# Designing a Minibinder Against a CdiI Family Immunity Protein

## The target and the starting pose

The target is a CdiI family contact-dependent growth inhibition immunity protein from Flavobacteriales; the sequence used may be a single domain of it. Immunity proteins of this family protect a cell from toxins delivered by its neighbours.

Target sequence: MIKSASIYKFNTGKIILHPKNRVKDSASYASGPYIIEQDLTYKEIAEKLLATLEHSIDDAPQPLDWKAIQKNHLTSMGVKTMKVLHDNSLYVSVFTKDGNYNIQPYINKGSKQGFHGTKDKIIIPTNSSIEELATALEDSFNKCS

The binder is a minibinder of 70 residues.

Starting binder sequence: NEEEAEERKFELIARITKAKGKGDKELKVTAKEFPGLTVEDALAFLRSMAAFEIPLKFSEKDGVFTIYLN

Folding the sequences together gives this model.
Amino acid sequence: MIKSASIYKFNTGKIILHPKNRVKDSASYASGPYIIEQDLTYKEIAEKLLATLEHSIDDAPQPLDWKAIQKNHLTSMGVKTMKVLHDNSLYVSVFTKDGNYNIQPYINKGSKQGFHGTKDKIIIPTNSSIEELATALEDSFNKCS
Amino acid sequence: NEEEAEERKFELIARITKAKGKGDKELKVTAKEFPGLTVEDALAFLRSMAAFEIPLKFSEKDGVFTIYLN
Repeated sequence: MIKSASIYKFNTGKIILHPKNRVKDSASYASGPYIIEQDLTYKEIAEKLLATLEHSIDDAPQPLDWKAIQKNHLTSMGVKTMKVLHDNSLYVSVFTKDGNYNIQPYINKGSKQGFHGTKDKIIIPTNSSIEELATALEDSFNKCS
Repeated sequence: NEEEAEERKFELIARITKAKGKGDKELKVTAKEFPGLTVEDALAFLRSMAAFEIPLKFSEKDGVFTIYLN
């Protein structure tokens, strides 16, 4: 079973977390609930990440309308366009697999190219302390651009 | 224009997901089918974006992109 979530850090100090649903052997997409907070510590981010991961659906149905998914995502994020999102935030993806958190920093290549995952993935056991998870998240965000 | 280009990206997504649902092994597309949008840019969009992620392998020969669906 794979659980997945997204974490955004905006240049304004806004932090957003949301789960992702996985369509087997096909795709993943943003789902709710969206947590929107301001100026969280990495320990607070880690705590909210754990809650967010519990909303992830591993064997979700294929969406009928991908455009609606993107529109709902922008509305939930409080941004008008993908360009606003890409111009103003850093992105880390987290998934759990085989007893490990896989914490992936992304490189923001603008609205046309989007976020691209880097090879600098951090892997720690799911039985790690909240402090260890917070440190891994901080390290991952330090590798974003 | 950007709105038309974005609509064509979602049309490509719809074609990909429909072909996957039929069990097709590949889908061939050309830039001719998506005027105003490079197919390479559309495929990059599908592989890595904020609201959804569709991991795809593809190859190109003579302006025809083959998208591998499994």

All structures and binding changes described here are computed predictions; none has been measured.

In the starting pose, the binder's first helix lies across a target helix. Binder Phe10 packs against target Trp66, Lys67 and Gln70, while Ile13 and Thr17 also meet Trp66. Glu7 forms a salt bridge with target Lys67. After the second helix, a binder loop runs beside a target strand: the backbones of Ala51 and Glu53 hydrogen-bond with those of target Ala30 and Ser28, Phe52 packs on Tyr29 and Trp66, and Ile54 rests on Ala27.

Each design below is compared with the parent sequence, meaning the best design so far.

## The end of the second helix and its loop

The first design carries Met49Tyr/Ala50Val. Met49, on the second helix, makes only slight contact with target Gln70 and Met82. Ala50, where the loop begins, grazes a pocket lined by Tyr8, His73, Met82, Leu85, His86 and Phe115.

For this variant, binding to the target probably persists roughly unchanged, so the parent sequence stays. Tyr49 now packs on Gln70 and Met82 and hydrogen-bonds to Gln70, but Val50 finds no steady contact. The pose shifts, and Ala51 loses its backbone pairing with Ala30 and its packing on Gln70 and His73. The gains and losses may simply offset each other.

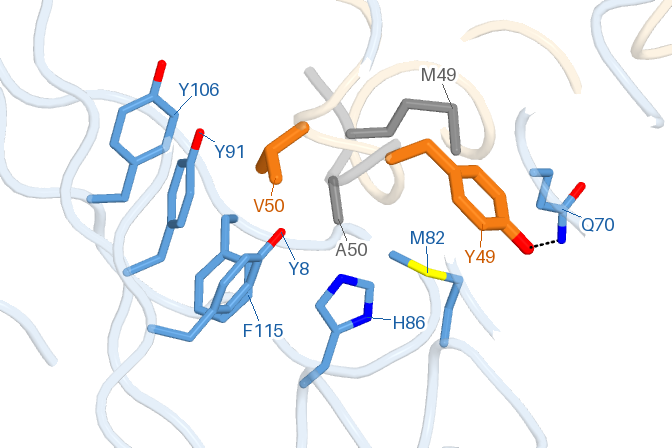
Met49Tyr and Ala50Val near target Gln70, Met82 and Tyr8, with the old side chains in gray, the new ones in orange and the target's residues in blue. These views use one predicted model apiece and draw its polar contacts as dashes; the text goes by what most predictions agree on, which may be fewer bonds.

The next design combines Ala51Gly/Glu53Leu. Ala51 pairs with the backbone of target Ala30 and packs on Gln70 and His73; Glu53 pairs with the backbone of Ser28.

Computed against the parent sequence, the outcome is negative for binding, by a plain margin, and the parent stays. The model does not settle on a reliable placement, so new contacts cannot be read. One possible reason is that glycine makes the loop more flexible, though the two substitutions are not separated.

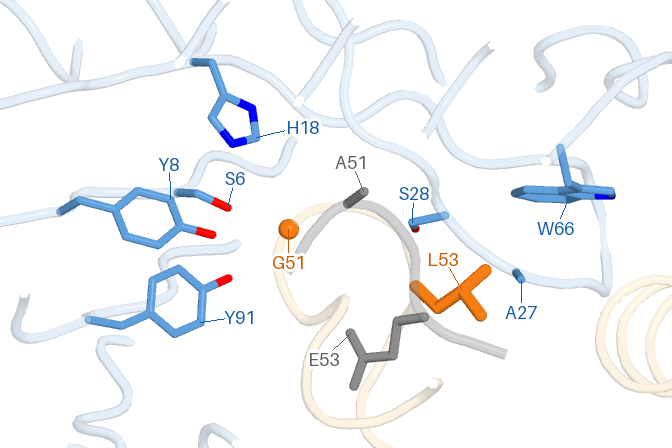
Ala51Gly and Glu53Leu beside target Ala27, Ser28 and Trp66.

## The first helix and the strand-side loop

Here the substitutions are Ile13Pro/Ile54Phe. Ile13 packs on target Trp66 from the first helix, and Ile54 packs on Ala27 from the loop.

Of the two, the better predicted binder is the variant, by a large margin, and it becomes the parent sequence. Pro13 still packs on Trp66 and Phe54 on Ala27. Nearby, Thr17 gives up Trp66 for Val23 and gains a hydrogen bond from its backbone to Ser26, while Met49 reaches Trp66. Phenylalanine's larger nonpolar surface may help, but these contacts don't fully explain so large a gain, especially as proline often disturbs helices.

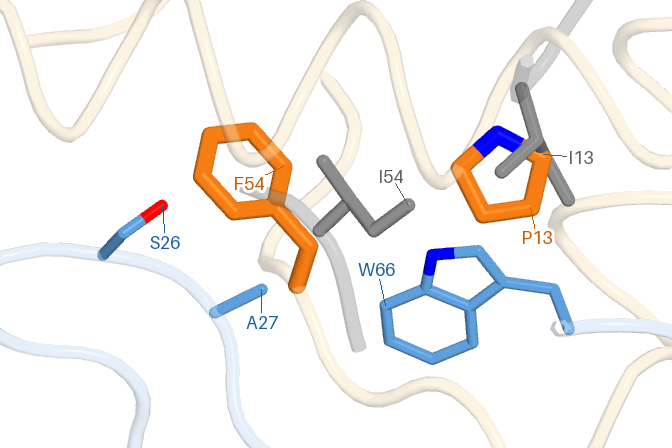
Ile13Pro and Ile54Phe against target Trp66, Ala27 and Ser26.

Arg47Phe/Glu53Arg follows. Arg47 lies loosely near target Gln113, Gly114, Phe115 and His116. Glu53 is busier: it forms a salt bridge with target Lys20, hydrogen-bonds to Tyr91 and Tyr106, and pairs with the backbone of Ser28.

For this variant, binding to the target probably deteriorates, and by a large amount; the parent sequence stays. No trustworthy pose emerges. Arg53 would place a positive charge where the parent's glutamate meets a positive lysine, a likely source of repulsion, although Arg47Phe may contribute too.

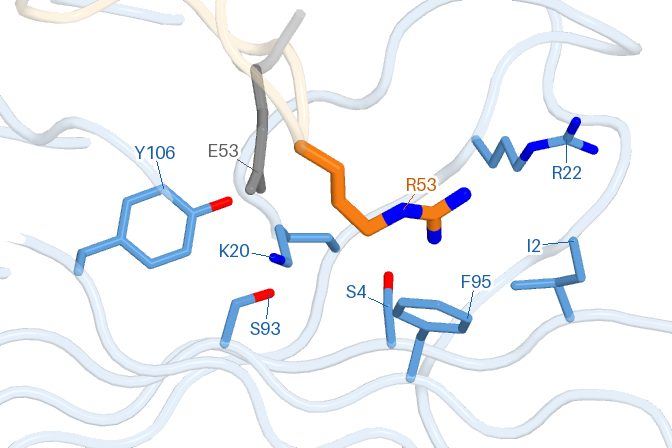
Glu53Arg, laid onto the earlier design's pose, near target Lys20, Arg22 and Tyr106.

## Positions away from the contact surface

Glu11Asp/Pro35Thr changes two residues that make no steady contact with the target: Glu11 in the first helix and Pro35 in the loop before the second.

Computed against the parent sequence, the result is strongly negative for binding, and the parent stays. The predicted placement is again unreliable, and contacts cannot explain the drop. Threonine is less rigid than proline, so the binder's own fold may suffer.

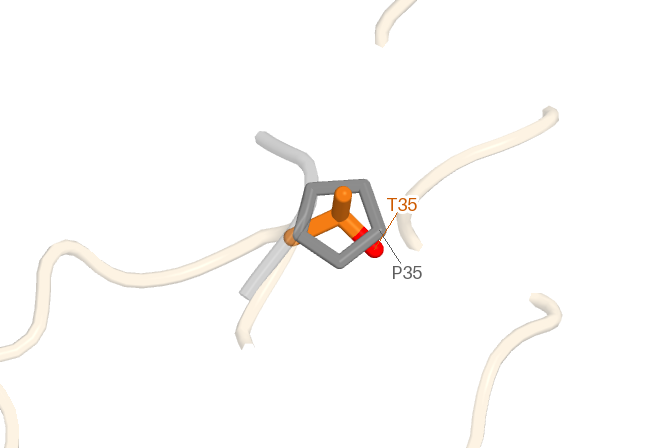
Pro35Thr, laid onto the earlier design's pose, with no target residue close enough to be drawn.

Pro35Thr returns in the next design, now as Pro35Thr/Lys57Glu. Lys57, in the later loop, also has no steady target contact.

Of the two, the better predicted binder is the parent sequence, by a large margin, so it is kept. The variant's pose cannot be trusted either. Pro35Thr is common to both of these designs, which casts suspicion on it without isolating its effect.

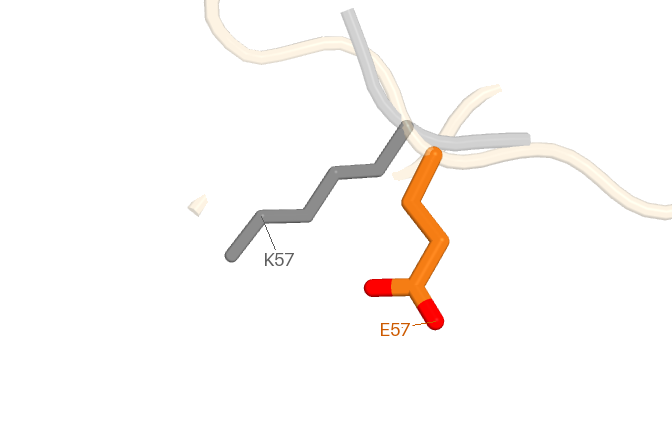
Lys57Glu, laid onto the earlier design's pose, with no target residue within drawing distance.

Gly36Arg/Asp41Lys moves to the start of the second helix. Gly36 does not touch the target steadily, and Asp41 only brushes Lys112.

For this variant, binding to the target probably improves by a large amount, and both substitutions are carried forward. Neither new side chain makes steady contact. Instead the pose shifts: Phe45 now packs on Trp66, Ala44 on Gln113 and Thr17 on Ala27, while Met49 leaves Trp66 and Gln70. Since glycine weakens helices, Arg36 may steady this one; the direct contacts offer no explanation.

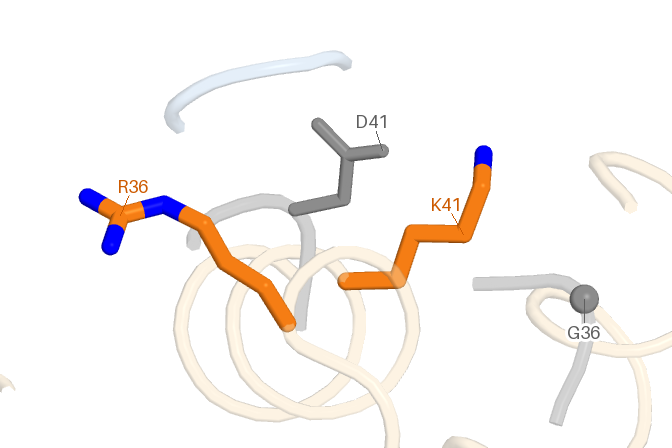
Gly36Arg and Asp41Lys, with the old binder laid onto the new pose and no target residue close enough to be drawn.

## The second helix and the start of the loop

The next design is Gly21Gln/Arg47Leu. Gly21 skims target Lys24, Asp25 and Ser26. Arg47 now uses its side chain to hydrogen-bond to the backbone of Gln113, and packs on Gly114 and His116.

Computed against the parent sequence, this is strongly negative for binding, and the parent stays. Leu47 keeps only His116, and Gln21 makes only glancing contacts. Thr17 leaves Val23 and Ala27, and the hydrogen bond from Ala50's backbone to Lys20 disappears. Leucine's side chain cannot hydrogen-bond, which may account for part of the loss.

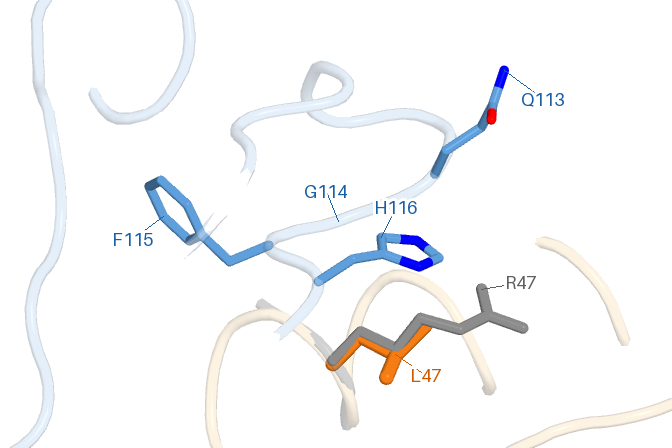
Arg47Leu near target Gln113, Gly114, Phe115 and His116.

In Phe45Ser/Ala50Glu, Phe45 starts out packed on target Trp66 and Gln70. Ala50 hydrogen-bonds to Lys20 through its backbone and packs on Tyr91 and Tyr106.

Of the two, the parent sequence is the better predicted binder by far, and it remains. Glu50 gains hydrogen bonds to Ser6, Tyr8, His18 and His73, yet Ser45 merely grazes Gln70, and Glu7 loses its salt bridge with Lys67. The new polar contacts probably don't repay the loss of an aromatic ring beside Trp66.

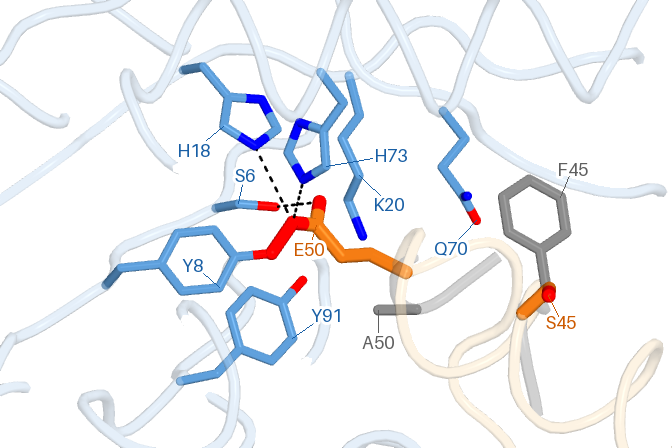
Phe45Ser and Ala50Glu near target Gln70, Tyr8, His18 and His73.

Ala50Gly/Glu53Gln revisits the loop. Ala50 has the contacts just described; Glu53 now forms a salt bridge with target Arg22 and packs on Phe95.

For this variant, binding to the target probably persists about unchanged, so the parent sequence stays. Gly50 keeps the backbone hydrogen bond to Lys20 but loses the tyrosines. Gln53 loses the salt bridge, keeps Phe95, and adds packing and a backbone hydrogen bond to Gln104. These new contacts may compensate for the lost charge pairing.

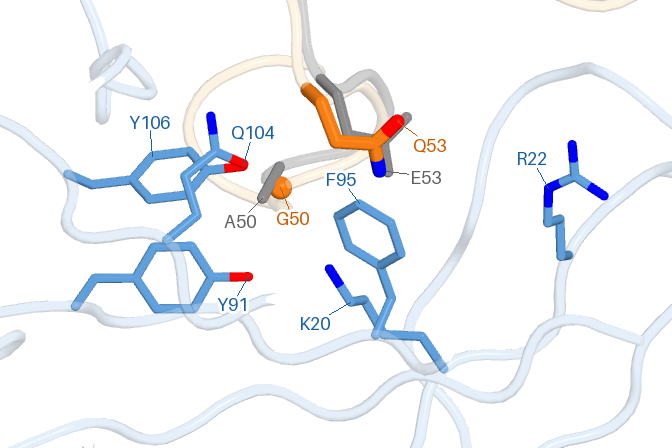
Ala50Gly and Glu53Gln near target Lys20, Arg22, Phe95 and Gln104.

## Aromatic residues on the first helix and in the loop

Ala14Gly/Phe52Trp comes next. Ala14 lightly touches target Gln62 and Trp66, and Phe52 packs on Ser26 and Ala27.

Computed against the parent sequence, the outcome is plainly negative for binding, and the parent stays. Gly14 keeps the same light touches. Trp52 holds Ala27, loses Ser26 and gains a backbone hydrogen bond to Tyr106, while Thr17 leaves Val23 and Ala27 for Trp66. Tryptophan may be too bulky to sit as phenylalanine does.

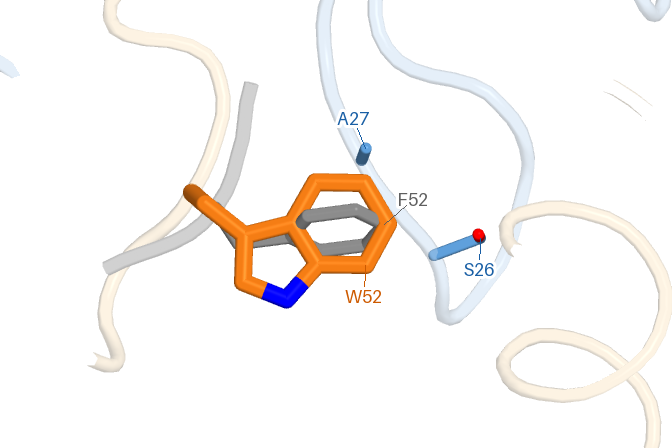
Phe52Trp against target Ser26 and Ala27.

Ala50Phe/Phe52Gln alters two loop neighbours. Ala50 still bonds to Lys20 and packs on Tyr91 and Tyr106; Phe52 still covers Ser26 and Ala27.

Of the two, the better predicted binder is the parent sequence, by a large margin, and it is retained. The pose shifts. Phe50 packs on Ser28, Tyr29 and Trp66, Gln52 just reaches Tyr106, and Thr17 loses Val23 and Ala27. A large ring probably does not fit where alanine sat.

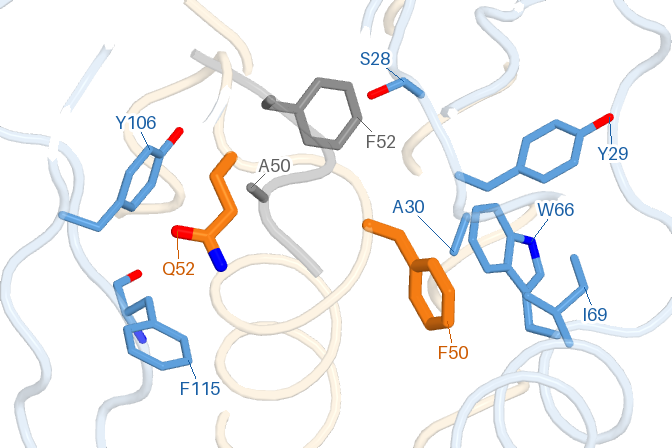
Ala50Phe and Phe52Gln, with the old binder laid onto the new pose, near target Ser28, Tyr29 and Trp66.

Phe10Met/Met49Phe pairs the two helices. Phe10 packs on target Trp66, Lys67 and Gln70, and Met49 on His73.

For this variant, binding to the target probably deteriorates plainly; the parent sequence stays. Met10 keeps all three contacts, and Phe49 gathers Tyr29, Ala30, Trp66, Ile69 and His73. But the pose shifts, costing Glu7 its salt bridge and Thr17 its backbone hydrogen bond to Ser26. Those losses may outweigh the added packing.

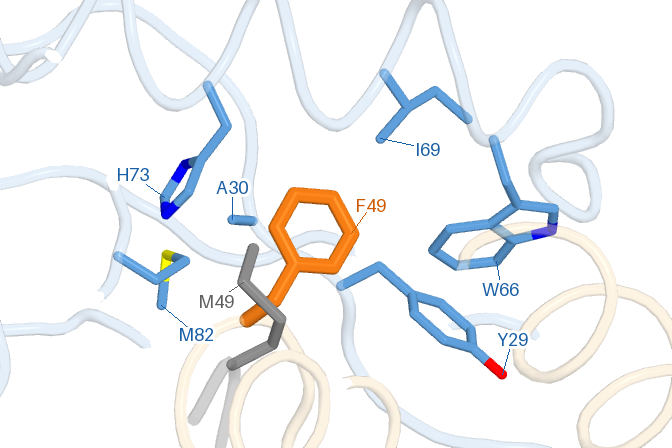
Met49Phe among target Tyr29, Trp66, Ile69 and His73.

Phe10His/Lys20Gln changes Phe10 again, together with the binder's own Lys20, which packs on target Ser26.

Computed against the parent sequence, this too is plainly negative for binding, and the parent stays. His10 keeps Trp66 and Lys67 and hydrogen-bonds to Gln70; Gln20 hydrogen-bonds to Ser26. Thr17 loses its packing on Val23, and Phe52 its packing on Ser26. Histidine is more polar than phenylalanine, perhaps a poorer match for Trp66.

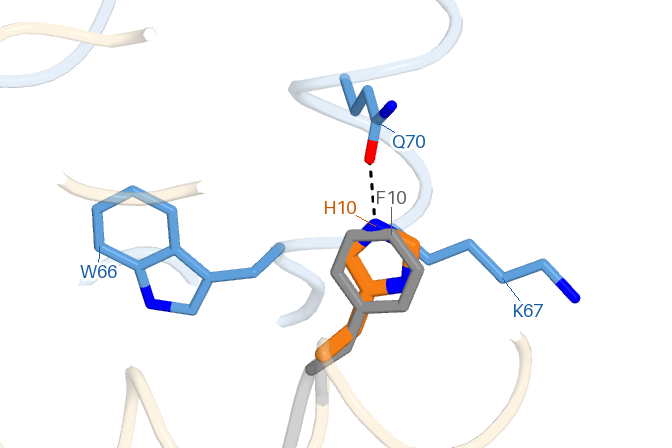
Phe10His against target Trp66, Lys67 and Gln70.

With Phe10Ile/Leu46Phe, the same Phe10 contacts are at stake, along with Leu46, which packs on Trp66 from the second helix.

Of the two, the parent sequence is by far the better predicted binder, and it is kept. The variant adopts a different pose: Ile10 packs on Gly117, Thr118 and Lys119, and Phe46 has no steady contact. Isoleucine lacks the aromatic ring that faced Trp66, though Leu46Phe could equally be responsible.

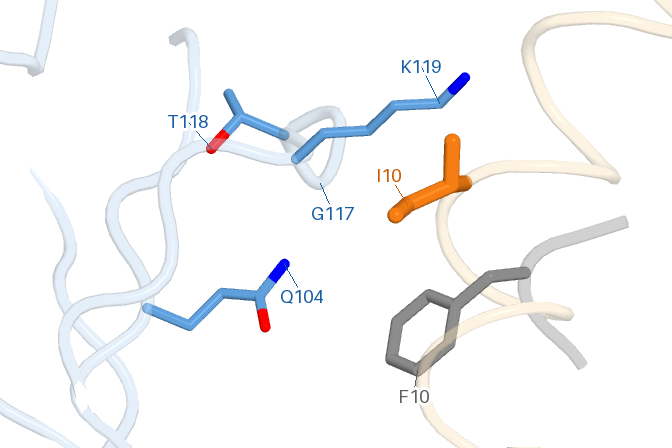
Phe10Ile, with the old binder laid onto the new pose, near target Gly117, Thr118 and Lys119.

Lys9Met/Phe52Tyr returns to the loop. Lys9 barely meets target Gln70, while Phe52 packs on Ser26 and Ala27.

For this variant, binding to the target probably deteriorates, by a plain margin, leaving the parent sequence in place. Met9 touches nothing steadily, and Tyr52 keeps only Ala27. In the shifted pose Arg47 loses its hydrogen bond to Gln113, and Glu53 ends up near Asp25, where like charges probably repel.

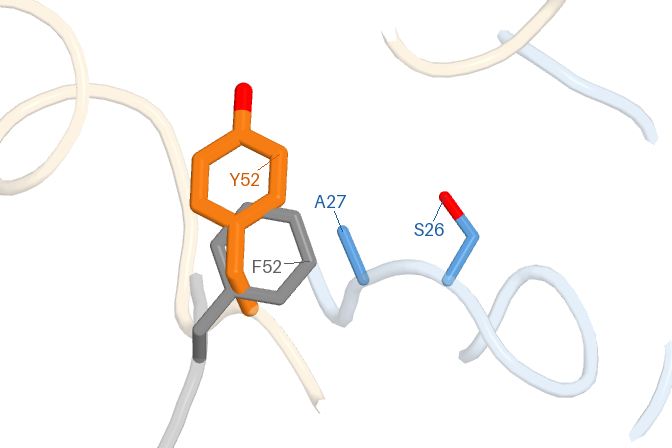
Phe52Tyr against target Ser26 and Ala27.

## The complete interface

The best design overall is the parent sequence set by Gly36Arg/Asp41Lys, which also carries Ile13Pro/Ile54Phe. It is predicted to bind far better than the starting design, with a confidently modelled interface.

Final binder sequence: NEEEAEERKFELPARITKAKGKGDKELKVTAKEFPRLTVEKALAFLRSMAAFEFPLKFSEKDGVFTIYLN

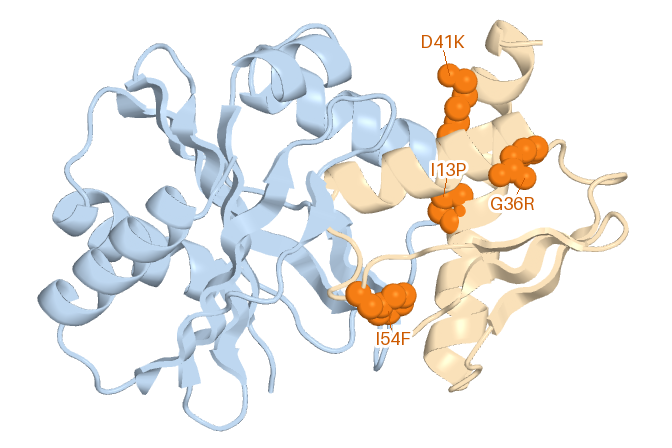
The whole final complex, with the target in pale blue, the binder in pale orange, and the side chains that differ from the start as orange spheres.

## What this target wants from a binder

The predictions favor a nonpolar cluster around target Trp66, built from Phe10, Pro13, Phe45 and Leu46. Phenylalanine looks best at position 10: methionine, histidine and isoleucine all accompany weaker predicted binding, even where most contacts survive. Phe45 deserves similar care, though its only replacement, serine, came with a second substitution.

At position 47, arginine is favored for reaching the backbone of Gln113; phenylalanine and leucine both appear in much weaker designs. Position 50 seems to want a small residue. Glycine and, in the starting design, valine are roughly neutral in their pairs, whereas glutamate and phenylalanine appear in large losses. Phenylalanine is favored at position 52 over tryptophan, tyrosine or glutamine.

Position 53 faces target Lys20 and Arg22, so glutamate suits it and glutamine seems tolerable; arginine and leucine are better avoided. Away from the interface, keep Pro35, and consider Arg36 and Lys41, whose joint benefit is large but unexplained by contacts. Because nearly every lesson comes from paired substitutions, each is a preference to test, not a rule.